# Variants of a minibinder against an HPr domain-containing protein

The target was an HPr domain-containing protein from Gammaproteobacteria.

Target sequence: MPAREIEIINKLGLHARASAKFVGVAGQFKETTIRVGRTPEPETMIDGKSIMAMMMLAAGKGTTIHLQTQGEQEHEAMDALVDLINRYFDEGE

Starting binder sequence: SKKAQRRIIKRVLKFIEDLLDYMEELLPEGDRKRLEKFLIGQFVKWFLKNLSLEVYEELVKKGLNSKNKQLRKFMKKVKKQYDKESQ

Backbone model:
């Protein structure tokens, strides 16, 4: 089960557009569970495919999030989400 | 607290407004309508589960009086579905 700590680096953080992009990428991996949290504890992790859960996570610039993927294509899903985050959610800043 | 309630209401309405603007800017009309229907369902379920009636009513009131026309239209549909599902 891949697990990563990754910093949110885009100016606006996980605001509406970035959250929609995250959920959109995560949704491409139908047989992979994607969990996101501000801490690594399983009980704090939310569904990375849920736009509502992502809204409530509210991770701003500088926030370190914990990302976990499990299932078929779990490595591909991790790589895609990390790449999206590191590309500033394609927001240029 | 009332301060925390105002923060949540503000955050939720801003998030919805930004989503609606994003959808209008980037999606064809058919995709927008399908996504809008999905979002109404998701927000209504979340509001029913997570907000007191008092907080929900304030959120909807502010949304219905927003200067953003798309948010007002969206919130009308949310209220209609919320009322139906809360019966």
């Amino acid at each position: 089960m891949p697990a990563r700590e990754i910093e949110i680096i885009n100016k606006l953080g996980l605001h509406a557009r970035a959250s929609a992009k995250f959920v959109g990428v995560a949704g491409q991996f139908k047989e992979t569970t994607i969990r996101v949290g501000r801490t690594p504890e399983p009980e704090t992790m939310i569904d990375g495919k849920s736009i509502m859960a992502m809204m409530m996570l509210a991770a701003g610039k500088g926030t370190t999030i914990h990302l976990q993927t499990q299932g078929e294509q779990e490595h591909e899903a991790m790589d895609a989400l990390v790449d999206l985050i590191n590309r500033y959610f394609d927001e240029g800043e | 607290s009332k301060k925390a309630q105002r923060r949540i209401i503000k955050r939720v309405l801003k998030f919805i407004e930004d989503l609606l603007d994003y959808m209008e800017e980037l999606l064809p009309e058919g995709d927008r309508k399908r996504l809008e229907k999905f979002l109404i369902g998701q927000f209504v379920k979340w509001f029913l589960k997570n907000l007191s009636l008092e907080v929900y009513e304030e959120l909807v009131k502010k949304g219905l009086n927003s200067k953003n026309k798309q948010l007002r239209k969206f919130m009308k549909k949310v209220k209609k579905q919320y009322d139906k599902e809360s019966q």

All structures and outcomes described here were predicted by computation, and none was tested experimentally.

## Phe15 to Val

Phe15, in the binder's first helix, lay against target Ala16, Ser19, Ile51 and Met55. With valine in its place, the mutant was predicted to bind more weakly than the starting design, which remained the template for further changes. The mutant could not be placed reliably on the target. Losing the ring probably removed hydrophobic contact that this template needed.

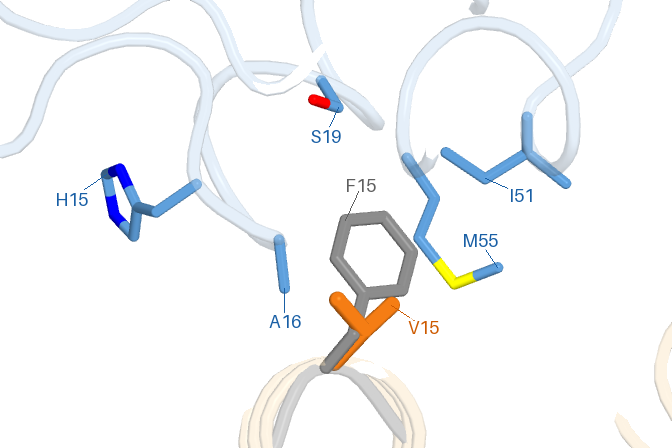
Binder Phe15 to Val, overlaid on the template's pose, with the old side chain in gray, the new one in orange and target His15, Ala16, Ser19, Ile51 and Met55 in blue. In every panel, a dashed line is a polar contact in that particular model; the text goes by what most predictions agree on, which may be fewer bonds.

## Phe43 to Gln

In the binder's second helix, Phe43 touched target Met52 and Met55. Changing it to glutamine was computed to be unfavorable, and the template was retained. No dependable binding geometry emerged, but a polar amide was probably a poor partner for nonpolar methionine side chains.

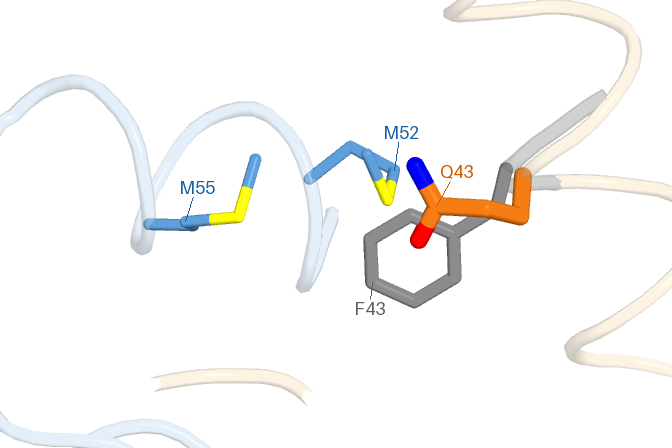
Binder Phe43 to Gln, overlaid on the template's pose, beside target Met52 and Met55.

## Trp46 to Ile

Binder Trp46, a turn farther along, rested on target Met52 and Met56. The isoleucine mutant was a poorer predicted binder and was set aside. Its position on the target was uncertain. Although hydrophobic, isoleucine may have been too small to cover the surface reached by the broad indole ring.

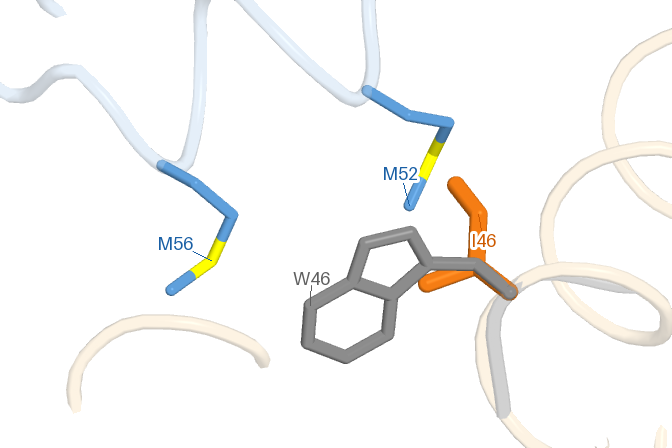
Binder Trp46 to Ile, overlaid on the template's pose, beside target Met52 and Met56.

## Glu25 to Trp

Glu25, in the binder's first helix, formed a salt bridge with target Arg17. Predicted binding was weaker with tryptophan here, so glutamate stayed. The mutant had no well-defined placement. A neutral ring cannot supply the opposite charge to arginine, which may explain the result.

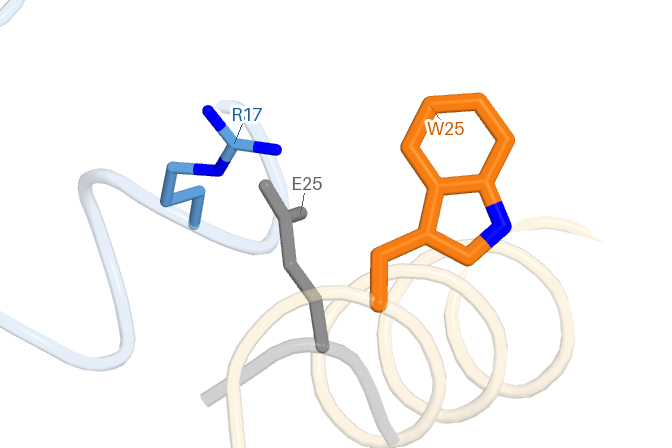
Binder Glu25 to Trp, with target Arg17.

## Tyr22 to Asn

Binder Tyr22 leaned on the same target Arg17 from a turn earlier in the helix. Its replacement by asparagine was predicted to be damaging and was not kept. The modelled complex was too uncertain for contacts to be assigned. An aromatic ring can lie along an arginine side chain, and the short amide probably offered no equivalent surface.

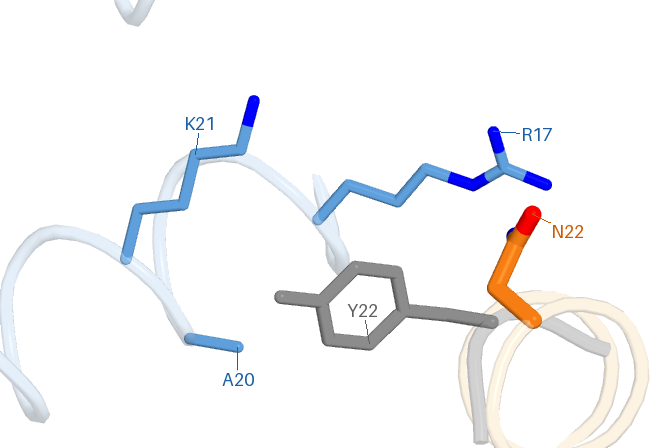
Binder Tyr22 to Asn, overlaid on the template's pose, near target Arg17, Ala20 and Lys21.

## Leu35 to Phe

Leu35, in the binder's second helix, had no consistent contact with the target. The phenylalanine mutant was predicted to bind much more tightly and became the template.

The new ring reached target Ala20. Elsewhere, binder Arg11 settled against target Met55 and hydrogen-bonded to its backbone, while binder Val12 met target Met52. Alanine's small side chain leaves room for a ring to approach a helix, and filling that space may have seated the whole binder better.

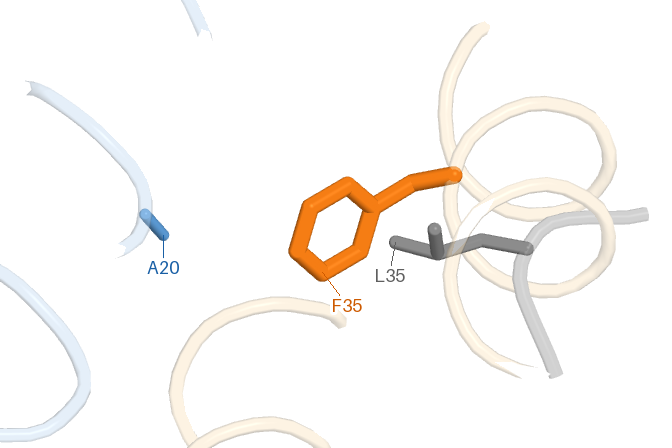
Binder Leu35 to Phe, with target Ala20.

## Phe43 to Val

In the template carrying Phe35, binder Phe43 touched target Met52. Changing it to valine made predicted binding far stronger, and this change was also carried forward.

Val43 still touched target Met52, and binder Trp46 gained contact with target Met55. Binder Arg11 lost its packing against target Met55, as did binder Val12 against target Met52. The compact side chain may have let the helix fit more comfortably while, unlike glutamine, keeping the contact nonpolar.

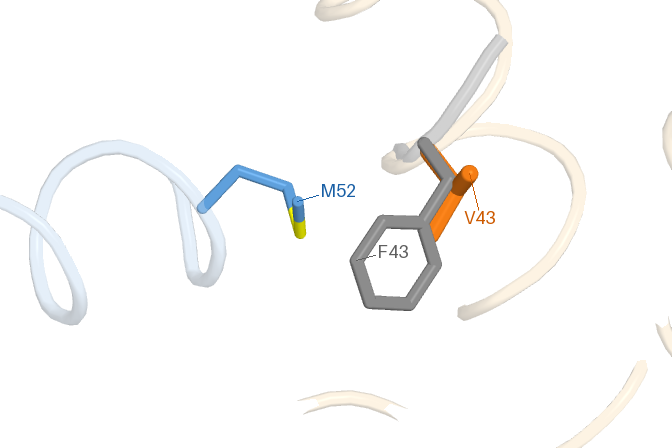
Binder Phe43 to Val, with target Met52.

## Phe15 to Val, alongside Phe35 and Val43

Binder Phe15 now contacted target Ala16, Ser19, Ile51, Met52 and Met55, and it was again changed to valine. The mutant was predicted to bind more tightly and took over as the template.

Val15 retained contact with target Met52 and Met55, and its neighbors rearranged. The hydrogen bond from binder Arg11 moved from the backbone of target Met55 to that of Met56, and binder Val12 likewise switched from Met55 to Met56. Binder Ile16 reached target Met52, while binder Ile8 left target Met56.

The same change had been computed to be unfavorable in the starting design. With Phe35 and Val43 in place, the binder may have had enough support to dispense with the ring and shift its first helix into a better fit.

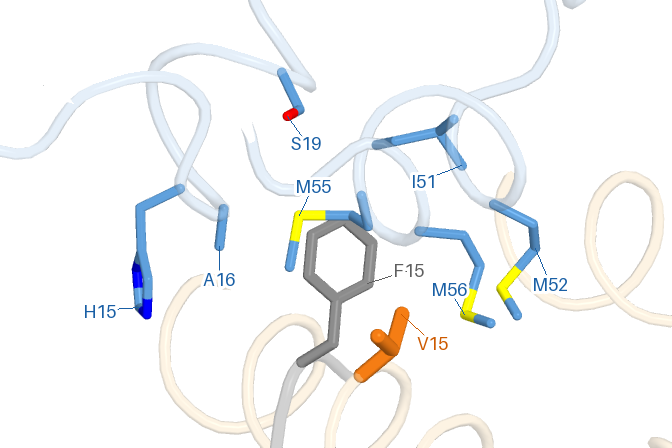
Binder Phe15 to Val, among target His15, Ala16, Ser19, Ile51, Met52, Met55 and Met56.

## Gly63 to Ala

Gly63, in the binder's third helix, made no lasting contact with the target. Alanine left predicted binding essentially unchanged and was not adopted. It found no regular partner either. Alanine generally suits helices better than glycine does, but any such benefit did not show in the outcome.

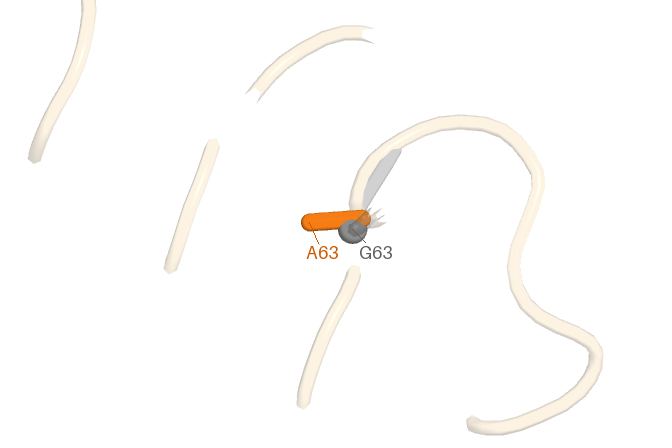
Binder Gly63 to Ala, with no target residue near enough to be drawn.

## Val43 to Phe

Binder Val43, which lay against target Met52, was changed back to phenylalanine. The mutant was a poorer predicted binder, so valine remained.

The ring still touched target Met52. Binder Val12 gained contact with that methionine, binder Leu39 met target Ile51, and binder Phe35 moved from target Ile51, its partner in this template, to Ala20. Added contacts thus did not guarantee stronger predicted binding. The extra bulk probably pushed the helices into a less suitable arrangement.

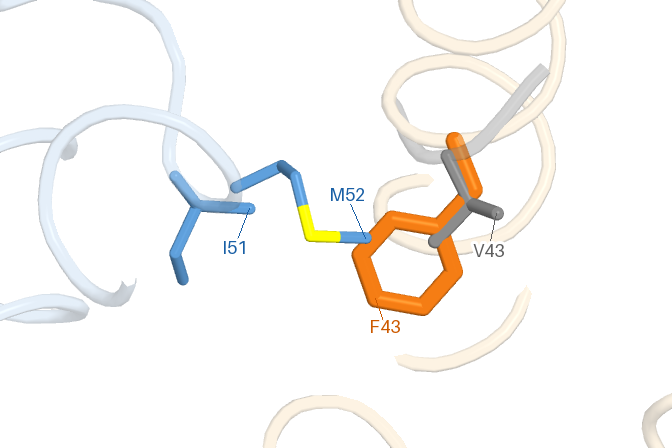
Binder Val43 to Phe, with target Ile51 and Met52.

## Gln42 to Tyr

Gln42, in the binder's second helix, hydrogen-bonded to the backbone of target Lys49 and Ile51, where a loop led into a helix, and also packed against Ile51. The change to tyrosine was predicted to be severely damaging and was discarded.

Tyr42 instead hydrogen-bonded to target Ser50 and touched Met52. Binder Leu19, Phe35 and Val43 lost their respective contacts with target Ala16, Ile51 and Met52. Glutamine's slender amide, both a donor and an acceptor, probably located the binder against the target backbone in a way the bulky phenol could not.

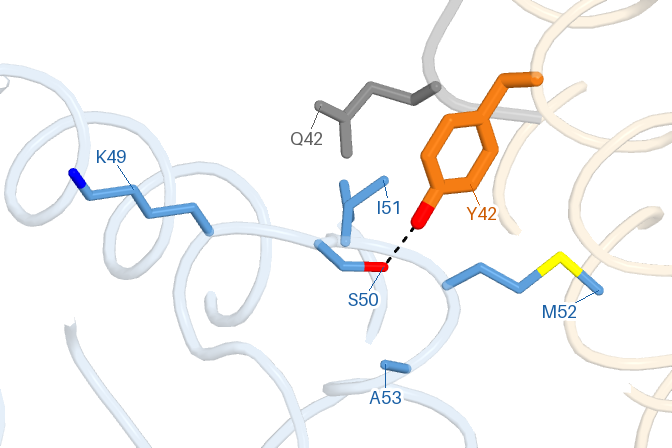
Binder Gln42 to Tyr, with target Lys49, Ser50, Ile51, Met52 and Ala53.

## Gly41 to Arg

The adjacent binder residue, Gly41, had no stable partner on the target. Arginine was predicted to be tolerated without clear benefit, and the template was unchanged. The long side chain made no persistent target contact, suggesting that it pointed away from the interface.

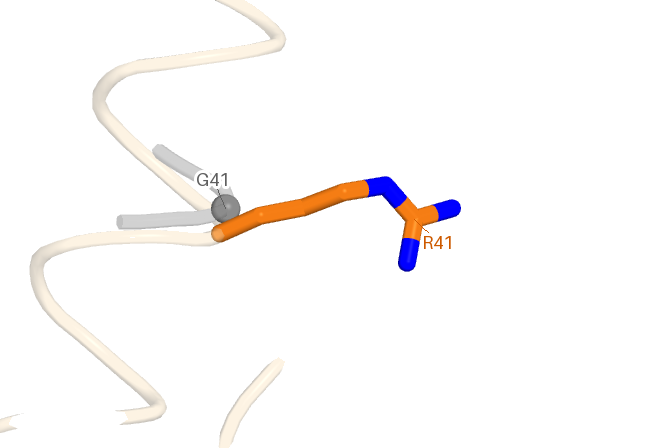
Binder Gly41 to Arg, with no target residue close enough to appear.

## Leu26 to Ile

Leu26, in the binder's first helix, only grazed target Arg17. The isoleucine mutant was predicted to bind about as tightly, and leucine was kept. The contact remained marginal, so the difference in branching probably mattered little.

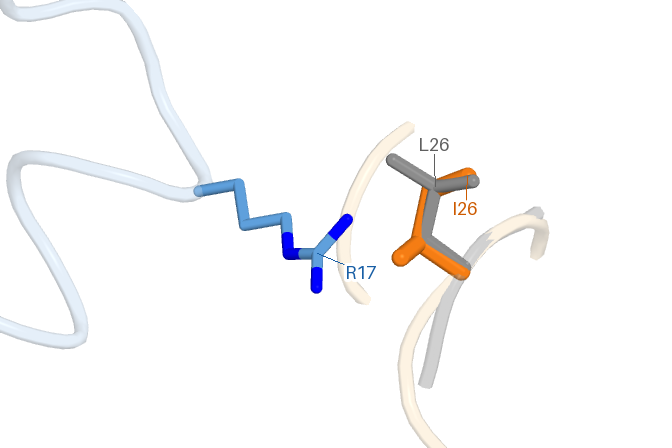
Binder Leu26 to Ile, with target Arg17.

## Arg11 to Lys

Arg11, in the binder's first helix, lay along target Met56 and hydrogen-bonded to its backbone. With lysine, predicted binding was much the same, and the template kept arginine. Lys11 reproduced these interactions, and binder Trp46 gained contact with target Met56. Either long, positively charged donor seemed able to fill the role.

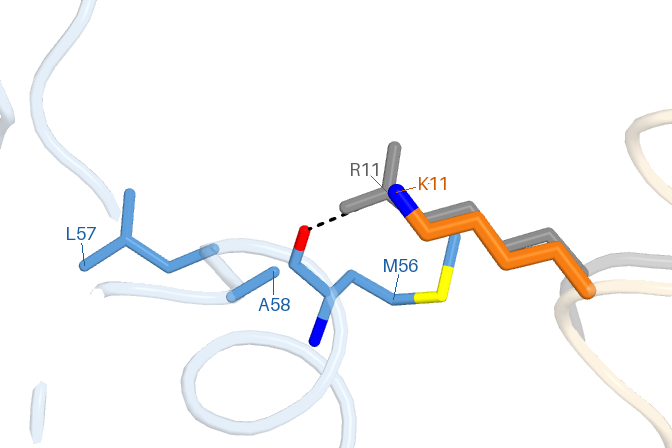
Binder Arg11 to Lys, with target Met56, Leu57 and Ala58.

## Phe38 to Trp

Phe38, in the binder's second helix, rested on target Ile51. Enlarging it to tryptophan was computed to be roughly neutral, and the change was not retained. Trp38 touched target Val23 as well as Ile51, but binder Phe35 lost its contact with Ile51. The gain and the loss may have offset each other.

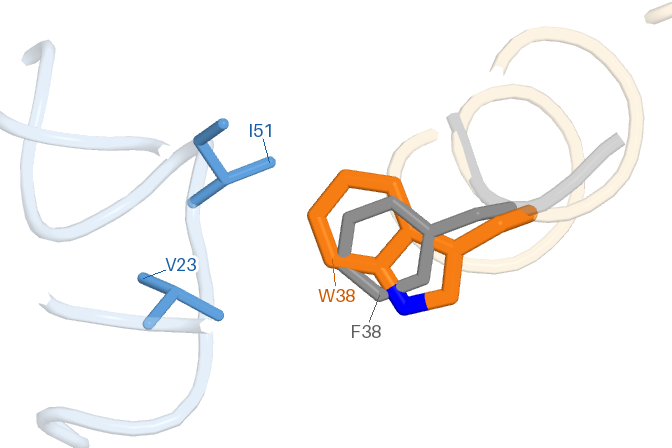
Binder Phe38 to Trp, with target Val23 and Ile51.

## Leu39 to Tyr

Binder Leu39, next along the helix, made only glancing contact with target Ile51. The tyrosine mutant was predicted to bind far more weakly and was dropped.

Tyr39 packed against target Ile51, and binder Val15 reached target Met56. However, binder Phe35 lost target Ile51, and binder Leu19 lost target Ala16. The larger side chain may have acted as a wedge, making its own contact at the expense of the surrounding fit.

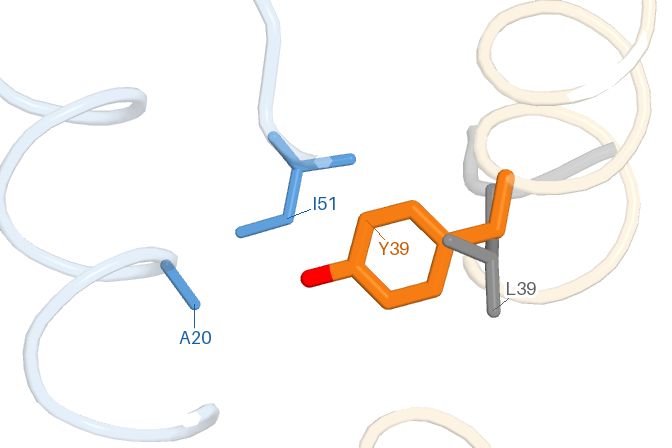
Binder Leu39 to Tyr, with target Ala20 and Ile51.

## The resulting design

The best predicted binder combined Leu35 to Phe, Phe43 to Val and Phe15 to Val. Its interface was modelled with confidence, and its predicted binding was far stronger than that of the starting design.

Final binder sequence: SKKAQRRIIKRVLKVIEDLLDYMEELLPEGDRKRFEKFLIGQVVKWFLKNLSLEVYEELVKKGLNSKNKQLRKFMKKVKKQYDKESQ

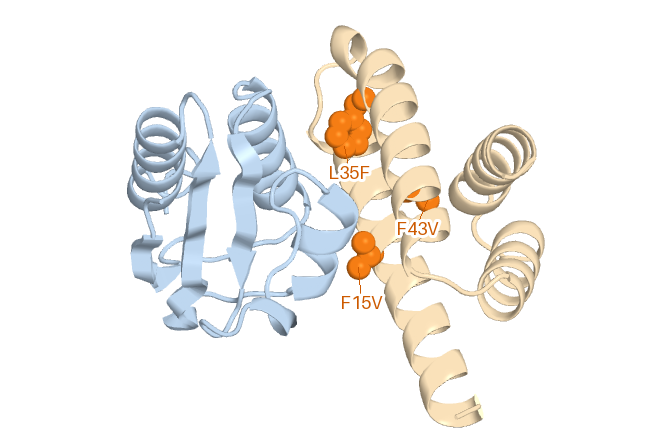
The whole final complex, with the target in pale blue, the binder in pale orange and the side chains that differ from the start as orange spheres.

## What the predictions favored

The predictions favored a closely fitted nonpolar face over target Ile51, Met52, Met55 and Met56. On the binder, aromatic rings at 35 and 38 covered the isoleucine, while Val12, Val15, Ile16, Val43 and the broad Trp46 met the methionines. Valine was preferred to phenylalanine at 43, and also at 15 once Phe35 and Val43 were present. Binder Leu19 and Tyr22 extended the interface to target Ala16, with the tyrosine ring also covering Arg17 and Ala20.

Hydrogen bonds to the target backbone complemented this packing. They came from glutamine at binder position 42 and from either arginine or lysine at 11. The changes tried at binder positions 26, 41 and 63 made little predicted difference.

The predictions argued most strongly against tyrosine at binder positions 39 and 42, where new contacts displaced established ones. In the starting design, they also disfavored glutamine at 43, asparagine at 22, isoleucine at 46 and tryptophan in place of the salt-bridging Glu25. Added bulk was favored where it appeared to fill a gap, and was best avoided where it disturbed the packing around target Ile51 and Met52.